# A nanobody interface with a DUF1858 protein

The target was a bacterial DUF1858 domain-containing protein.

Target sequence: MNIKSIHRDITIADLAEQFPESVGYLSERGIRCLRCGEPIWGTLAEAAREKGFSETQIKQIVDVLNARSSGFNSQGKSKTQEK

Starting nanobody, numbered sequentially along the chain: QVQLVESGGGLVQPGGSLRLSCAASGFGARLENFANVGWFRQAPGQGLEAVAAILTLTDITYYADSVKGRFTISRDNSKNTLYLQMNSLRAEDTAVYYCAAQERSYYGSPPGKIYWGQGTLVTVSS

Here is the predicted structure of the unmutated complex.
Amino acid sequence: MNIKSIHRDITIADLAEQFPESVGYLSERGIRCLRCGEPIWGTLAEAAREKGFSETQIKQIVDVLNARSSGFNSQGKSKTQEK
Amino acid sequence: QVQLVESGGGLVQPGGSLRLSCAASGFGARLENFANVGWFRQAPGQGLEAVAAILTLTDITYYADSVKGRFTISRDNSKNTLYLQMNSLRAEDTAVYYCAAQERSYYGSPPGKIYWGQGTLVTVSS
Repeated sequence: MNIKSIHRDITIADLAEQFPESVGYLSERGIRCLRCGEPIWGTLAEAAREKGFSETQIKQIVDVLNARSSGFNSQGKSKTQEK
Repeated sequence: QVQLVESGGGLVQPGGSLRLSCAASGFGARLENFANVGWFRQAPGQGLEAVAAILTLTDITYYADSVKGRFTISRDNSKNTLYLQMNSLRAEDTAVYYCAAQERSYYGSPPGKIYWGQGTLVTVSS
């Protein structure tokens, strides 16, 4: 299962599993803190709306996530995911 | 059509244990094909609380803080069944427990749908 870019309606589960670097960003922005026991369920857009983000802010969140997940992965380095 | 059926609920004393099962059936209902599968609960007069989930590609698990160390989620793909082992039960664990499975999101698809079971009652009482 290969999601190549992040869409606003990506599930939090797919986001965490396929773009693990995004988990920290979600916590930083107050969207979801998965290690705090906040739920894995729902979509990125739904989670952001629950926290009061506007549609414009959701677009910005998606742009940041795509920028962090693109281009520079696997430049000869393995990453260990935090659990 | 995806169907989720919970079983294993009942009356148990504080400190006791129960194991819930959720059998998935129907066309397209293989557990490994969802983004995640898991358990919610709803206590009387309360909203739904997400209890535990498994990410189906990696088997990474997530737990609500209120159940960490006491509850264990697992699945058996050969039986297409999800489990919740509940140990050290407390009165506050009394709730209807629902099995849930979330569709993957795909490029160009509608947002991932969640399928729900009908629930199984767990009562923790002396």

All structures here were computed, so every effect on binding is a prediction rather than a measurement.

## CDR2 and CDR3 along the Ala13–Glu17 helix

The first mutant was Ala53Leu/Leu57Tyr, both in the binder's CDR2. Ala53 had rested against target Trp41, while Leu57 had packed against target Glu17 and made a backbone hydrogen bond to it. The calculation strongly disfavored the pair. No reliable pose emerged, so crowding by the larger side chains was only a possible explanation.

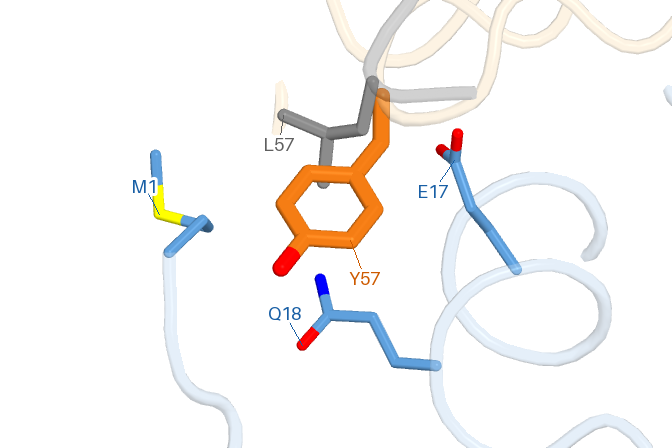
Leu57Tyr overlaid on the incumbent's pose, with the old side chain gray, the new one orange, and target Met1, Glu17 and Gln18 blue. Here and below, any dashes link polar atoms that lie close in one sampled model; a bond that most other predictions lack is treated as absent in the text.

Leu55Met/Ser105Arg changed a CDR2 leucine that touched target Ala13, Glu17 and Ile40, and a CDR3 serine that grazed target Asp9, Ile10, Thr11 and Asp14. Predicted affinity was lower. The new contacts were uncertain, and neither mutation could be blamed alone.

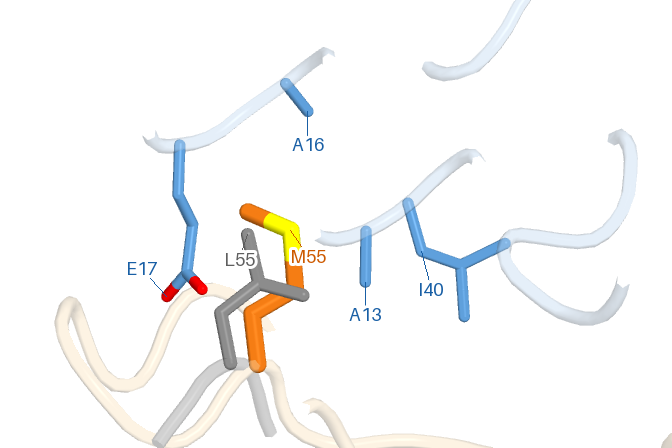
Leu55Met beside target Ala13, Ala16, Glu17 and Ile40.

Arg104Ile/Ser105Arg moved an arginine one step along CDR3. Binder Arg104 had lain against target Met1 and formed a salt bridge with target Asp14. The predicted loss was large. The mutant could not be placed reliably, but isoleucine cannot form a salt bridge, and an arginine next door apparently did not compensate.

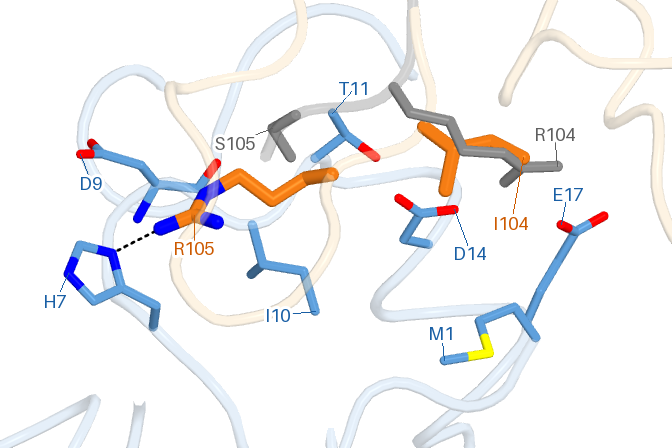
Arg104Ile/Ser105Arg with target residues including Met1, Asp9, Thr11 and Asp14.

Leu55Lys/Tyr106Trp replaced the leucine lying against target Ala13, Glu17 and Ile40, and a CDR3 tyrosine that touched target Met1. It came out far behind in the prediction, without a dependable pose. Placing lysine's charge in a partly nonpolar site may have been costly, as may the bulk of tryptophan.

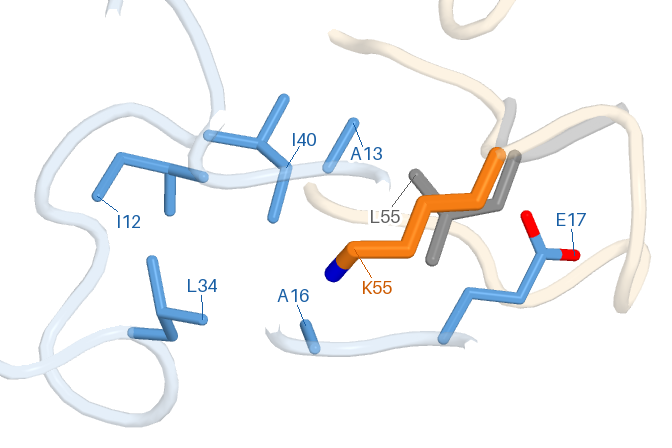
Leu55Lys overlaid on the incumbent's pose, near target Ala13, Glu17, Leu34 and Ile40.

Leu55Arg/Leu57Arg put positive charges in place of both CDR2 leucines that contacted target Glu17. The predicted effect was strongly negative, and the geometry was unresolved. A nearby glutamate was evidently not enough to make two arginines suitable here.

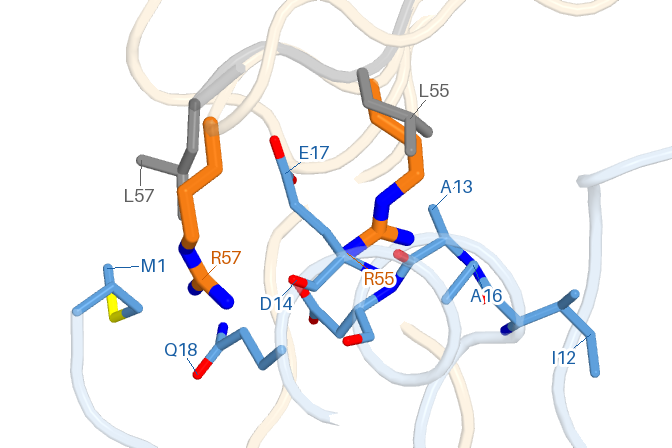
Leu55Arg/Leu57Arg overlaid on the incumbent's pose, near target Ala13, Asp14, Glu17 and Gln18.

## The surroundings of Trp41 and Glu17

Asn36Arg/Ile114Leu altered two binder residues that packed against target Trp41; Asn36, in CDR1, also touched target Ala13. The mutant was disfavored by the calculation. Its contacts could not be assigned, although either a long charged residue or a differently branched CDR3 side chain could have disturbed packing around the indole ring.

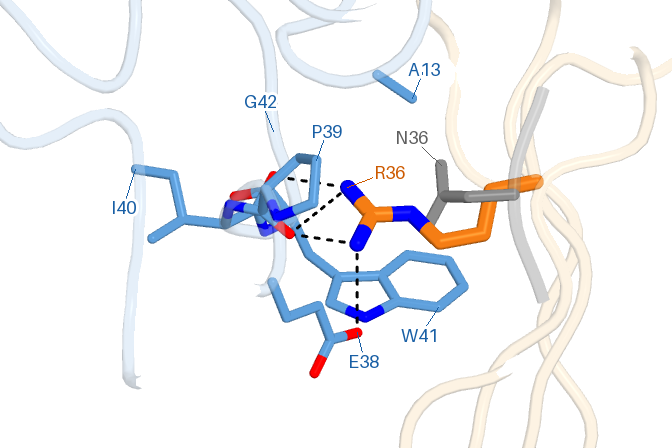
Asn36Arg with target Ala13 and the loop from Glu38 to Gly42.

Asn36Ile/Asp59Gly/Tyr106Ser changed one residue in each CDR. Asn36 had touched target Ala13 and Trp41, Asp59 had brushed target Glu17, and Tyr106 had rested on target Met1. The result was a predicted loss, with no trustworthy pose. Serine may have been too short to maintain the Met1 contact, but this mutant alone could not separate the three effects.

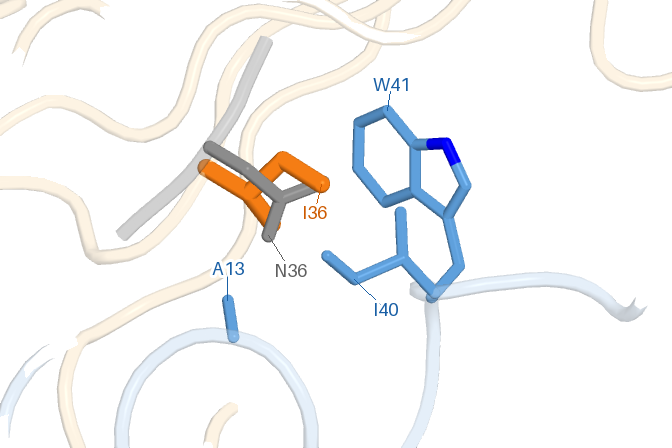
Asn36Ile beside target Ala13, Ile40 and Trp41.

Thr58Tyr/Ala100Val/Arg104Tyr replaced a CDR2 threonine hydrogen-bonded to target Glu17, a CDR3 alanine against target Trp41, and the arginine paired with target Asp14. Predicted affinity was much lower. No clear binding mode was available to inspect. Losing the salt bridge was a plausible cost, as with Arg104Ile, and added bulk at the other sites may have contributed.

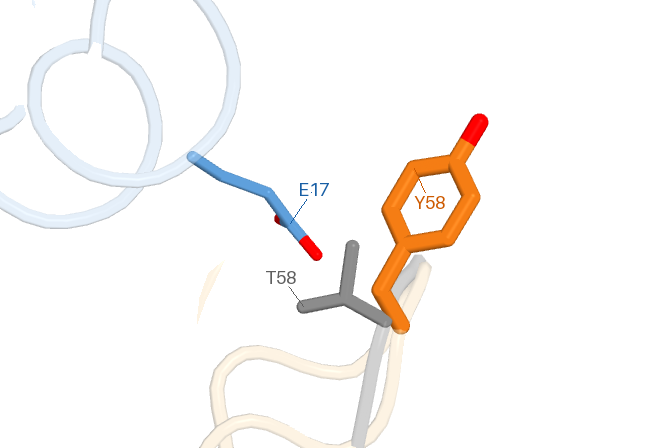
Thr58Tyr overlaid on the incumbent's pose, beside target Glu17.

Leu57His/Thr58Gln/Ile60Tyr was confined to CDR2. Leu57 and Thr58 had both packed against and hydrogen-bonded to target Glu17, whereas Ile60 had no consistent partner. The calculation strongly disfavored this mutant and left its placement uncertain. Disruption of the fit around Glu17 was a reasonable guess.

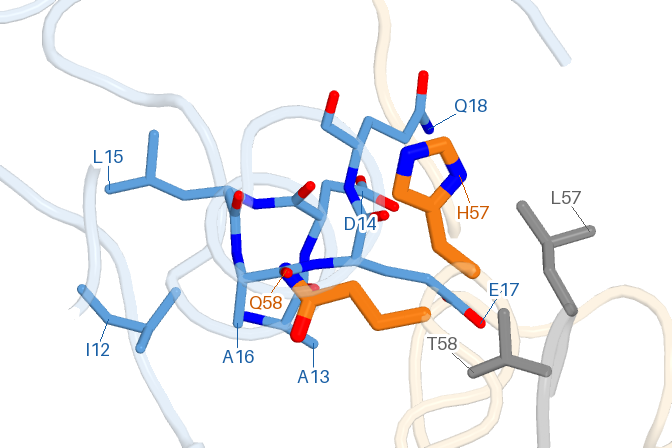
Leu57His/Thr58Gln overlaid on the incumbent's pose, along target Ile12 to Gln18.

Asn36Ile/Asp59Gly again changed the asparagine against target Ala13 and Trp41 and the aspartate near target Glu17. It came out ahead in the prediction and replaced the starting design as the incumbent. Ile36 kept the same partners, and Gly59 remained marginal. Binder Gln102 gained packing against target Gly42, while binder Tyr62 lost target Leu34.

A more hydrophobic neighbor for Trp41, or less negative charge near Glu17, could have explained the gain. The earlier triple mutant differed only by Tyr106Ser, which identified that mutation as harmful in this background.

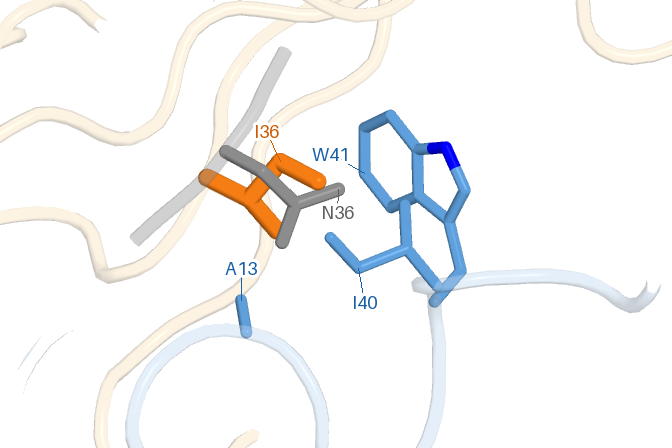
Asn36Ile with target Ala13, Ile40 and Trp41.

Leu57Arg/Thr58Ser changed the two binder residues hydrogen-bonded to target Glu17; in this incumbent, Leu57 also touched target Gln18. The predicted loss was large. Arg57 still packed against Glu17 and Gln18 but lacked the backbone hydrogen bond. Ser58 kept only its backbone bond, losing threonine's other hydrogen bond and its packing. A looser hold on Glu17 was the likely cost.

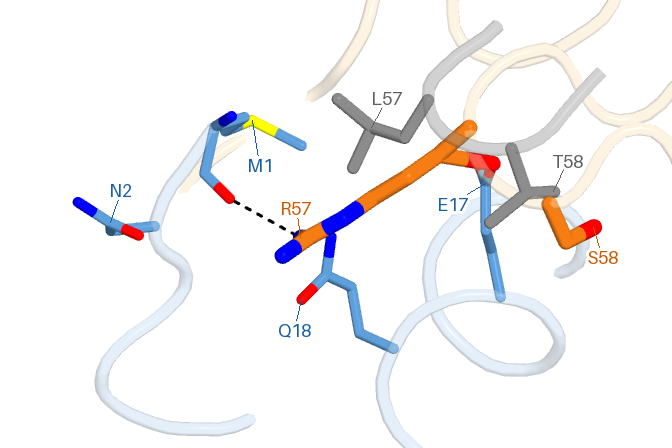
Leu57Arg/Thr58Ser near target Met1, Asn2, Glu17 and Gln18.

## CDR1 and CDR3 at the Gly37–Gly42 loop

Next came Ile36Gln/Gln102His/Glu103Gly. Ile36 had contacted target Ala13 and Trp41. Gln102 had packed against target Thr11, Trp41 and Gly42 and hydrogen-bonded to the Gly42 backbone, while Glu103 had only skimmed Thr11. The predicted effect was positive, and all three mutations were carried forward.

Gln36 retained the packing and added hydrogen bonds to target Glu38 and the backbone of target Pro39. His102 preserved glutamine's contacts, and Gly103 stayed peripheral. Binder Tyr62 gained target Gly37 and Glu38, binder Leu55 exchanged target Ala13 and Ile40 for Pro39, and binder Ala53 lost Trp41. Closer engagement of this target loop may have helped, as may histidine's flat ring beside Trp41.

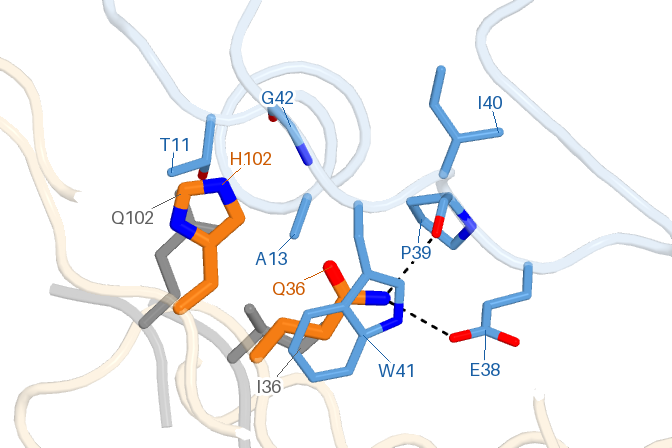
Ile36Gln/Gln102His with target Thr11, Ala13 and Glu38 to Gly42.

Gln36Leu/Gly103Glu removed the amide bonded to target Glu38 and Pro39 and restored the glutamate near target Thr11. Predicted affinity was essentially unchanged, so the incumbent stayed. Leu36 packed against target Ala13, Ile40 and Trp41, and Glu103 made little contact. Binder Leu55 and Tyr62 lost their new loop contacts, but Ala53 and Leu55 regained target Trp41 and Ala13, respectively, and Leu57 recovered a backbone bond to target Glu17. Nonpolar packing apparently could substitute for the hydrogen bonds of Gln36. This also suggested, without proving it, that His102 had contributed to the preceding gain.

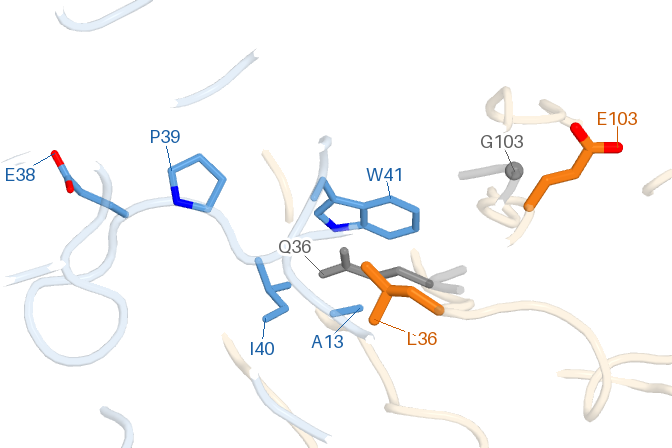
Gln36Leu/Gly103Glu with target Ala13 and Glu38 to Trp41.

## The target's amino terminus

Leu57Arg/Tyr106Glu replaced the leucine against target Glu17 and Gln18 and the tyrosine against target Met1. The mutant was favored by the calculation and became the incumbent. Arg57 hydrogen-bonded to target Asn2 and packed against Gln18. Glu106 kept the Met1 contact and hydrogen-bonded to target His7, despite lying near the like charge of target Asp14. Binder Thr58 lost its backbone bond to Glu17, and binder Ser105 lost its contacts with target Asp9.

The new polar contacts may have outweighed those costs. Leu57Arg had appeared in two disfavored mutants, so its value probably depended on the background or was masked by the accompanying mutations.

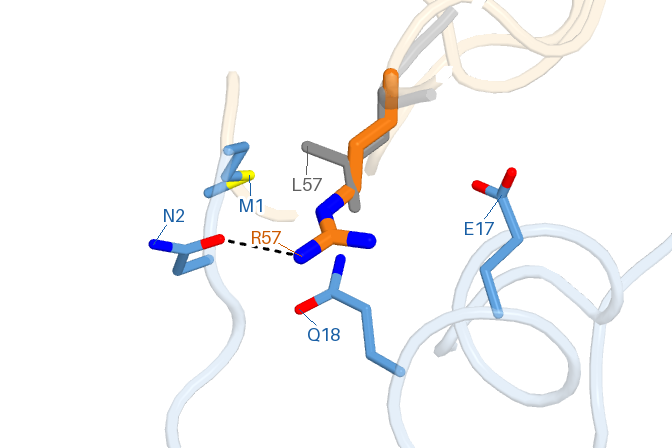
Leu57Arg beside target Met1, Asn2, Glu17 and Gln18.

## Side chains facing Trp41 and Glu17

Gly38Asn/Ile60Leu changed two binder residues at the fringe of contact, Gly38 of CDR1 near target Trp41 and Ile60 near target Glu17. It came out far behind in the prediction and gave no reliable pose. The sparse original contacts did not explain this, though glycine may have left room for Trp41 that asparagine would fill.

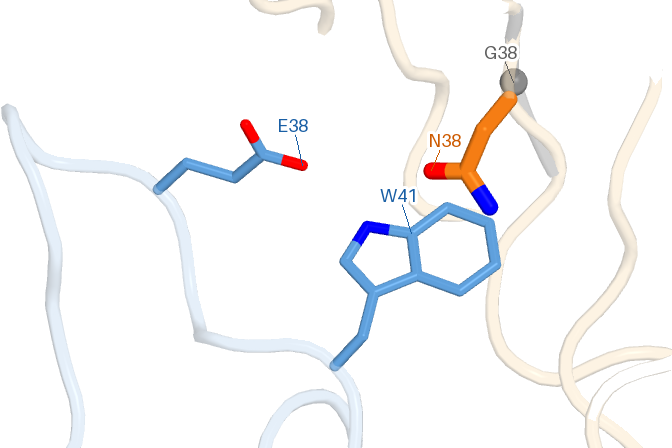
Binder Gly38Asn overlaid on the incumbent's pose, near target Glu38 and Trp41.

Thr58Ser/His102Gln removed a methyl group beside target Glu17 and replaced the ring against target Thr11, Trp41 and Gly42. Predicted affinity was lower. Ser58 hydrogen-bonded to Glu17 but no longer packed against it; likewise, Gln102 kept the bond to Gly42 but lost packing there. Binder Gln36 lost its bond to target Glu38, while Arg57 gained one to the backbone of target Met1. Both Thr58Ser mutants lost packing on Glu17, suggesting that the methyl mattered, although it was never tested alone.

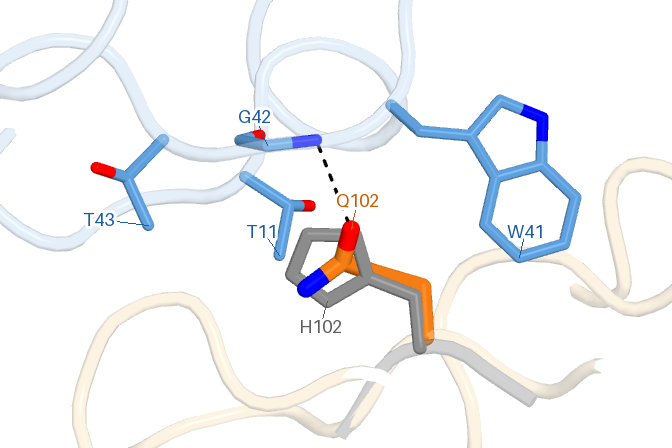
His102Gln beside target Thr11, Trp41, Gly42 and Thr43.

## The whole interface

The best design carried Asn36Gln/Leu57Arg/Asp59Gly/Gln102His/Glu103Gly/Tyr106Glu. It came out far ahead of the starting nanobody in the prediction, with a confidently modeled interface.

Final sequence: QVQLVESGGGLVQPGGSLRLSCAASGFGARLENFAQVGWFRQAPGQGLEAVAAILTRTGITYYADSVKGRFTISRDNSKNTLYLQMNSLRAEDTAVYYCAAHGRSEYGSPPGKIYWGQGTLVTVSS

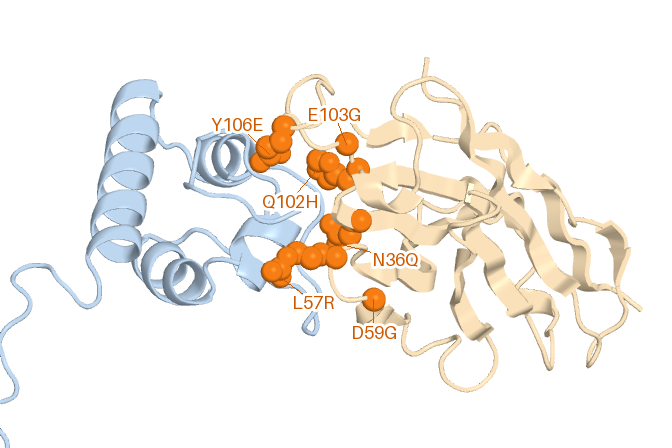
The final complex, with the target pale blue, the binder pale orange, and side chains that differ from the start as orange spheres.

The predictions favored a binder that surrounded target Trp41 with Gln36, framework Phe40, Ala100, His102 and Ile114. Position 36 suited an uncharged side chain, either glutamine for hydrogen bonding or leucine for packing, and histidine at 102 combined packing with a bond to target Gly42. Binder Leu55 and Tyr62 covered the adjoining target loop.

Along the target helix, the favored designs kept Thr58 against Glu17 and Arg104 paired with Asp14. Near the target's amino terminus, the calculation preferred Arg57 and Glu106 together, polar side chains long enough to reach Asn2 and His7.

It disfavored serine at binder position 106. It also disfavored mutants that put positive charge at 36, 55 or 105, replaced Thr58 or Arg104, or enlarged Gly38, Ala53 or Ala100 beside target Trp41, although those warnings all rested on combined mutations.